User: Which surface of the bacterial transcription regulator PadR N-terminal domain-containing protein does this nanobody cover?

Target: MAISKELIRGHTDTIILNILSQGDSYGYQVSKSIRLLSHQQYELNEATLYTAFRRLEKGGAIASYWGDETQGARRKYYKITTSGQQQLTTALQEWEFAKDVISQLITGNMHEGVSL

Starting nanobody: EVQLLESGGGEVQPGGSLRLSCAASGFTSGAPFMSWYRQAPGKQREWVSTIRGGGITQYAESVKGRFTISRDNAKNTLYLQMSSLRAEDTAVYYCAAVVMHPSGGDARRFLSEQYWGQGTLVTVKP

Here is the predicted structure of the unmutated complex.
Amino acid sequence: MAISKELIRGHTDTIILNILSQGDSYGYQVSKSIRLLSHQQYELNEATLYTAFRRLEKGGAIASYWGDETQGARRKYYKITTSGQQQLTTALQEWEFAKDVISQLITGNMHEGVSL
Amino acid sequence: EVQLLESGGGEVQPGGSLRLSCAASGFTSGAPFMSWYRQAPGKQREWVSTIRGGGITQYAESVKGRFTISRDNAKNTLYLQMSSLRAEDTAVYYCAAVVMHPSGGDARRFLSEQYWGQGTLVTVKP
């Protein structure tokens, strides 16, 4: 089952920050990591990914640098900054709260524990 | 070199059970995810189940309640216990592992790769 794009919309930046918090990476590898982490149920296209990289870099959450490859073109690596780590920490706390609230709203029963 | 070897496939009657095994070797560090996929004749390969760090498990809706994924870390072996088998479960079942490799000698960089086994055939008789 592929995840609904509507359900995942708005989480792109948090997903990217989570991946980069585990190590520096470059565009193709970040996209691949997203596909692998979701067991092939979500794929972020390159255009959307690089738009998010630009936004995160402009906001100071990530920084870029050129790799030290000796063969072929050097790759542009991204790393999470201290600001990005704080943004990720906040987003994760908000997500945990949202999961509980949304679950209660979708699956909760107003008559739980009450005889009518 | 990462190697995955499936076993335990065979023929069963509808409603029967099978246990698949996947022996894993060649990891220089732990694989964060191990999964089962399957491919029926003429179909695309589909995800079946994943086990992650901490023993967190996920299942495709079509197998939920019938299949159980587990892992023996001491034996480096992944299992898929299949029960209540149906004709539509007939497929070649593949073990997969995601491995994160350091890149360029820098421990802060990584490459993610997914490795596949050769597959084991499960046939549920009509």

Advisor: It covers the target helix carrying Gln29, Lys32, Ser33, Leu36 and Leu37, the loops around Asp24 and His39, and the strand residues Tyr65 and Tyr77. The binder's CDR3 loop makes most of the contacts. Numbering is sequential along each chain and follows no antibody scheme. All structures and binding effects here are computed, not measured.

User: Binder Ser112 hydrogen-bonds to target Ser33 and, through its backbone, to Gln29 and Lys32. What does Ser112Asn do?

Advisor: It is predicted to weaken binding. The mutant has no reliable bound structure, so its contacts are unknown. Perhaps a polar amide is a poor match for this partly hydrophobic helix face.

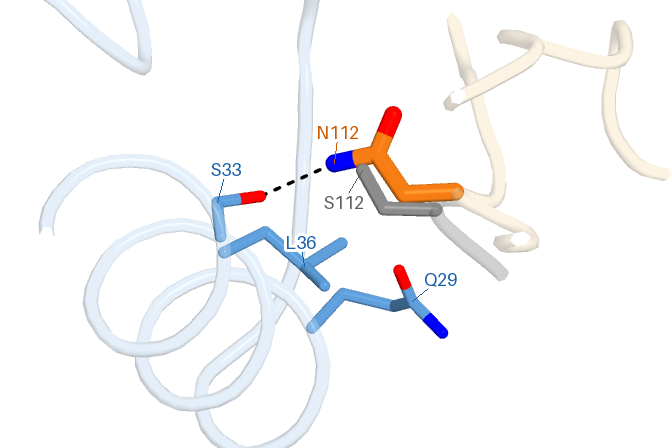
Ser112Asn, with the old side chain gray, the new one orange, and target Gln29, Ser33 and Leu36 blue. These views use one predicted model apiece and draw its polar contacts as dashes; the description keeps to bonds found in a majority of the models.

User: What about Arg109Ser? The arginine forms a salt bridge with target Asp68, hydrogen-bonds to Tyr65, and lies against Tyr65 and Tyr77.

Advisor: That is computed to be strongly unfavorable. The binder cannot be placed with confidence, but serine is probably too short to reach those partners, and it has no charge to offer Asp68.

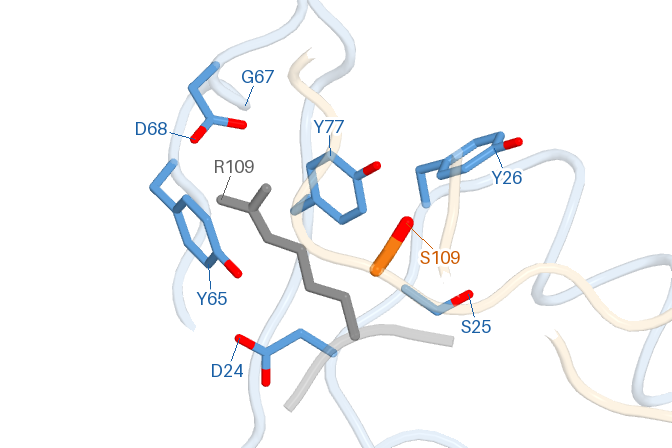
Arg109Ser overlaid on the baseline pose, near target Tyr65, Asp68 and Tyr77.

User: Binder Phe110 rests on target Gly23 and Ser25 and pairs backbones with Asp24. How does Arg109Asn/Phe110Tyr fare?

Advisor: The pair is predicted to weaken binding, again without a trustworthy pose. Losing the arginine is a plausible cause, though the tyrosine's share cannot be separated.

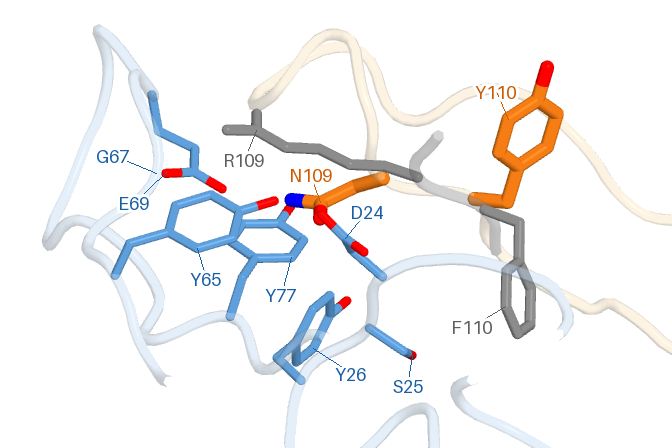
Arg109Asn/Phe110Tyr overlaid on the baseline pose, with target Asp24, Ser25, Tyr65 and Tyr77.

User: And Leu111Glu, where the leucine leans on target Tyr26 and Gln29?

Advisor: This mutation is predicted to strengthen binding greatly, and the mutant becomes the baseline, the design that subsequent mutants build on and are compared with. Glu111 keeps both contacts, adds a hydrogen bond to Tyr26, and forms a salt bridge with target Arg75. Its carbon stem apparently does leucine's packing while its carboxylate engages polar partners that leucine cannot.

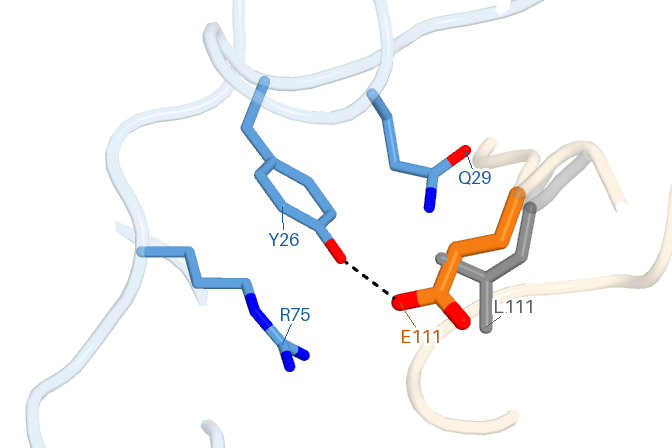
Leu111Glu among target Tyr26, Gln29 and Arg75.

User: Binder Arg108 and Phe110 both pair backbones with target Asp24, and Phe110 now also contacts Gln22, Gly23 and Ser25. What happens with Arg108Tyr/Phe110Asn?

Advisor: Binding is predicted to weaken sharply. Tyr108 finds no lasting partner, Asn110 lies against target Phe97 instead, and binder Glu111 loses Tyr26. CDR3 seems to slip off the Asp24 loop, though neither mutation can be blamed alone.

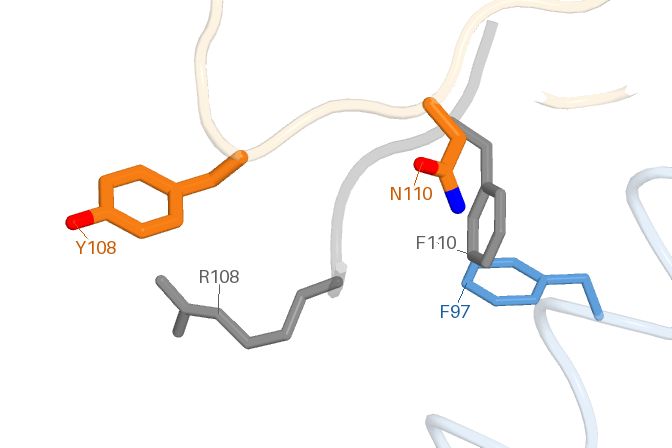
Arg108Tyr/Phe110Asn with target Phe97, the baseline binder overlaid on the mutant's pose.

User: Binder Thr50 touches and hydrogen-bonds to target His39, while Arg109 holds Tyr65, Asp68 and Tyr77. What of Thr50His/Arg109Phe?

Advisor: Together they are computed to be highly unfavorable. His50 keeps threonine's contacts, and binder Trp47 replaces Gln58 as a hydrogen-bond partner of His39. Phe109 retains only Tyr77, so the missing polar bonds to Tyr65 and Asp68 are the likelier cause.

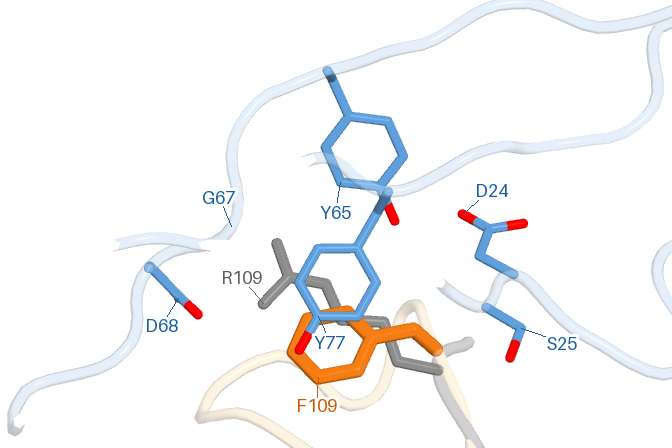
Arg109Phe beside target Tyr65, Asp68 and Tyr77.

User: How about Arg109Ile alone, at that same site?

Advisor: It is predicted to weaken binding. Ile109 contacts only target Tyr77, binder Ser103 loses its hydrogen bond to that ring, and Glu111 loses its salt bridge to target Arg75. Hydrophobic contact appears unable to replace arginine's charged tip.

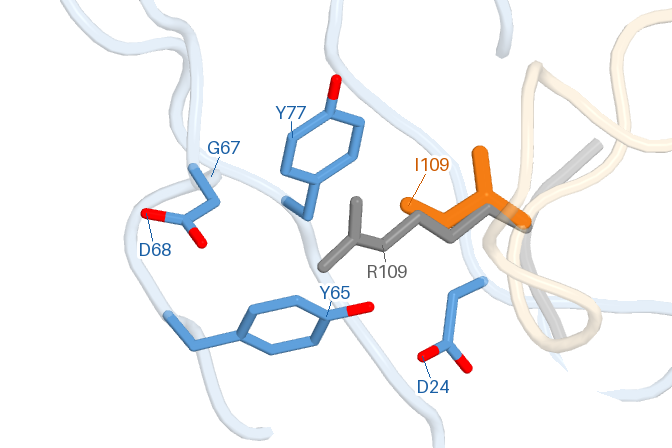
Arg109Ile with target Tyr65, Asp68 and Tyr77.

User: Binder Met100 only grazes target Gln22. What does Met100Tyr give?

Advisor: The change is computed to be unfavorable. Tyr100 makes no consistent target contact, while binder Ser112 gains a hydrogen bond to target Gln29. These contacts do not explain the result.

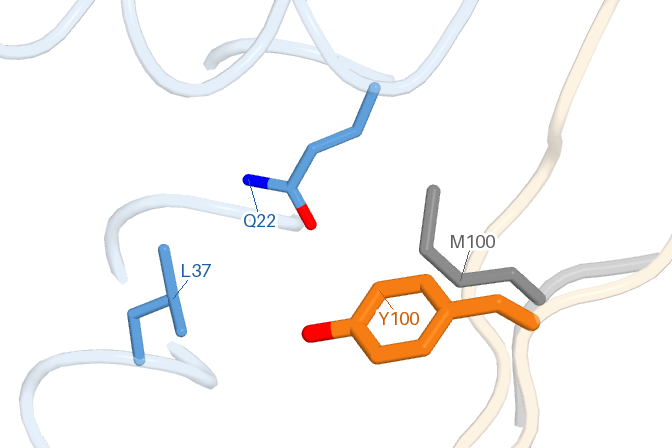
Met100Tyr shown with target Gln22 and Leu37.

User: Consider Ser35Phe/Ser103Arg. Binder Ser35 brushes target His39, and Ser103 hydrogen-bonds to target Tyr77.

Advisor: Predicted binding is about unchanged, so the baseline stays. Phe35 just reaches target Leu36, and Arg103 skims Tyr77. Binder Val98 gains contact with target Leu37, while binder Thr50 and Gln58 lose their bonds to His39. Gains and losses may cancel.

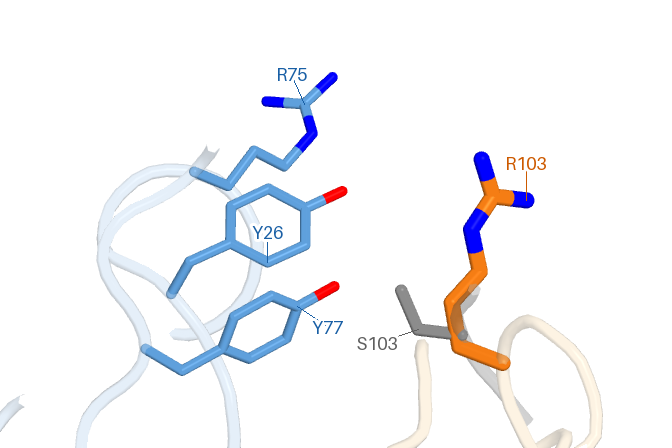
Ser103Arg near target Tyr26, Arg75 and Tyr77.

User: What does Ser112Leu do, given the serine's bond to target Ser33 and its backbone bonds to Gln29 and Lys32?

Advisor: It is predicted to strengthen binding and joins Leu111Glu in the baseline. Leu112 keeps the backbone bond to Gln29 and settles against target Ser33 and Leu37. Binder Trp47 also picks up target Gln41, and binder Phe110 reaches Ile19. Since the similarly sized asparagine is computed to be unfavorable, nonpolar character probably matters more here than bulk.

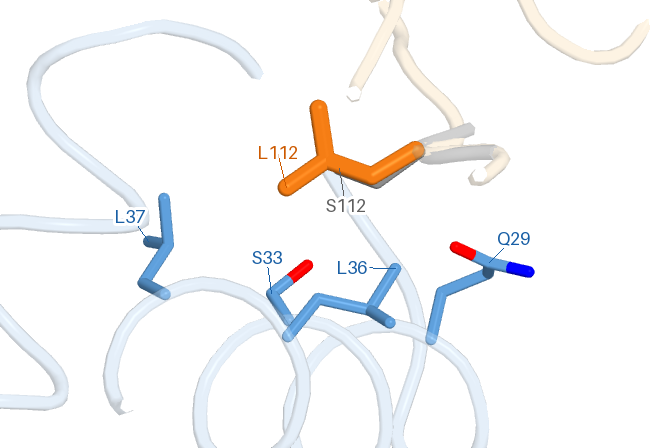
Ser112Leu beside target Gln29, Ser33, Leu36 and Leu37.

User: And Gly104Pro/Arg109Ile? Binder Gly104 lightly touches target Asp68 and Tyr77, both also partners of Arg109.

Advisor: This mutant is computed to be very unfavorable. Pro104 has no stable contact, Ile109 keeps only Tyr77, and binder Ser103 loses its bond to that residue. Proline may add to the cost of losing arginine by constraining the loop, but Arg109Ile alone comes from a different baseline, so that is uncertain.

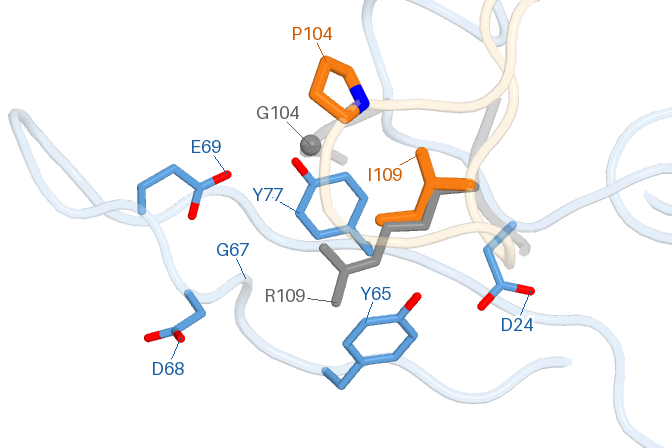
Gly104Pro/Arg109Ile with target Tyr65, Asp68 and Tyr77.

User: In this baseline, binder Ser103 touches and hydrogen-bonds to target Tyr77, and Glu111 does likewise with Tyr26 while resting on Gln29. What about Ser103Val/Glu111Tyr?

Advisor: These mutations are predicted to weaken binding. Val103 hardly reaches Tyr77, and Tyr111 keeps only Gln29. Losing the hydrogen bonds to both target tyrosines is a likely reason, with each mutation's part unresolved.

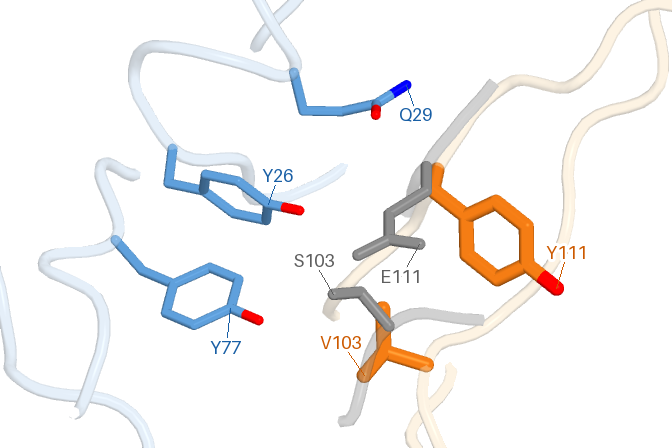
Ser103Val/Glu111Tyr near target Tyr26, Gln29 and Tyr77.

User: Binder Phe110 lies across target Ile19, Gly23, Asp24 and Ser25, with backbone bonds to Asp24 and Ser25. How does Phe110Pro fare?

Advisor: It is predicted to weaken binding severely, and no dependable pose emerges. Proline lacks both the aromatic ring and a backbone amide hydrogen, so it plausibly disrupts packing and backbone pairing at once.

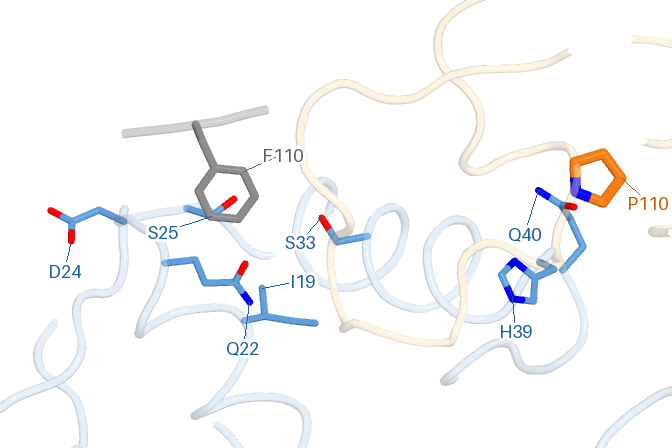
Phe110Pro overlaid on the baseline pose, with target Ile19, Gln22, Asp24 and Ser25.

User: What does Arg109Met do where arginine meets target Tyr65, Asp68 and Tyr77?

Advisor: It is computed to be strongly unfavorable. Met109 lies against target Asp24, Tyr65 and Tyr77 but makes neither the salt bridge nor the hydrogen bond. A long, flexible side chain seems insufficient without arginine's guanidinium group, although the contacts do not explain why methionine costs more than isoleucine.

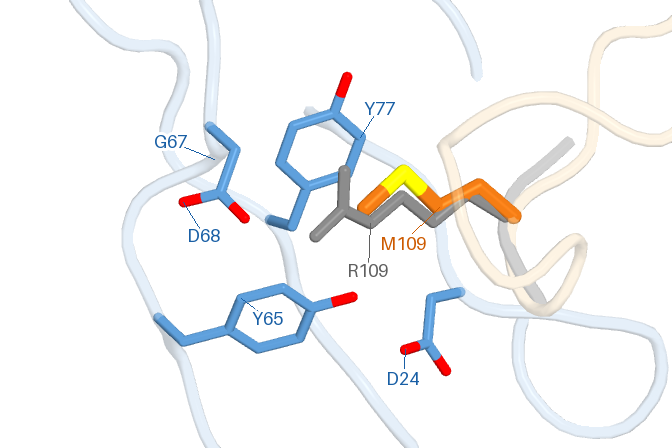
Arg109Met among target Asp24, Tyr65, Asp68 and Tyr77.

User: Binder Val98 sits against target Leu36, and Glu113 forms a salt bridge with target Lys32. What happens with Val98Asn/Glu113Asp?

Advisor: The pair is computed to be roughly neutral and is not carried forward. Asp113 preserves the salt bridge. Asn98 only brushes Leu36, but binder Leu112 now contacts that residue, which may compensate.

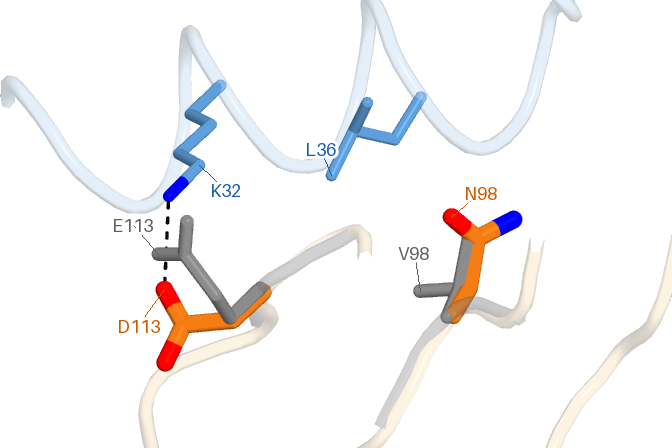
Val98Asn/Glu113Asp beside target Lys32 and Leu36.

User: Neither Pro32 nor Pro102 of the binder touches the target consistently. What does Pro32Ile/Pro102Arg do?

Advisor: It is predicted to strengthen binding, and both mutations enter the baseline. Ile32 grazes target Leu37, and Arg102 hydrogen-bonds to the backbone of target Gln22. Binder Arg108 gains packing and a salt bridge with target Asp24, though it also nears the like-charged Lys79. Binder Tyr37 and Ser103 lose hydrogen bonds to target Gln40 and Tyr77, and Trp47 leaves target Gln41. The new bonds, perhaps helped by more flexible loops, may outweigh these losses, but neither mutation can take sole credit.

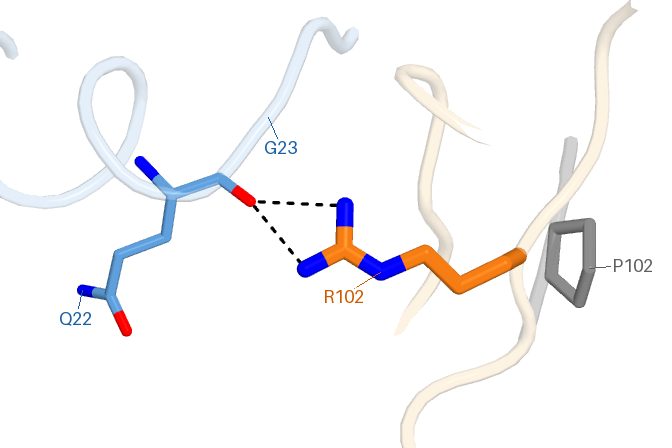
Pro102Arg near target Gln22 and Gly23.

User: Which design ranks highest overall?

Advisor: The one carrying Pro32Ile/Pro102Arg/Leu111Glu/Ser112Leu. It is predicted to bind far more strongly than the starting nanobody, and its interface is modelled with confidence.

Its sequence: EVQLLESGGGEVQPGGSLRLSCAASGFTSGAIFMSWYRQAPGKQREWVSTIRGGGITQYAESVKGRFTISRDNAKNTLYLQMSSLRAEDTAVYYCAAVVMHRSGGDARRFELEQYWGQGTLVTVKP

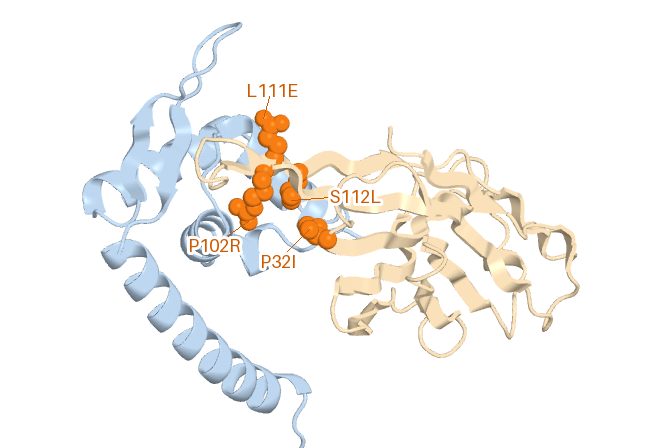
The whole final complex, with the target pale blue, the binder pale orange, and side chains that differ from the start as orange spheres.

User: So what does this target want from a binder?

Advisor: The predictions favor an interface carried by binder positions 108 to 114. Arginine suits 109, where it joins target Tyr65, Asp68 and Tyr77. Arg108 and Phe110 pair backbones with target Asp24, with the phenylalanine covering the surrounding loop. Glutamate is favored at 111 for target Tyr26 and Arg75, and nonpolar leucine at 112 for Ser33 and Leu37. Either acidic residue at 113 can pair with target Lys32, while Gln114 meets Leu36 and Gln40.

Around this core, binder Phe33, Trp47, Thr50 and Gln58 offer aromatic packing and hydrogen bonds to target His39, and Ile32 and Arg102 are favored as a pair. The predictions argue against replacing Arg109 with uncharged residues, whether polar or hydrophobic, and against proline at 110, asparagine at 112 and tyrosine at 100.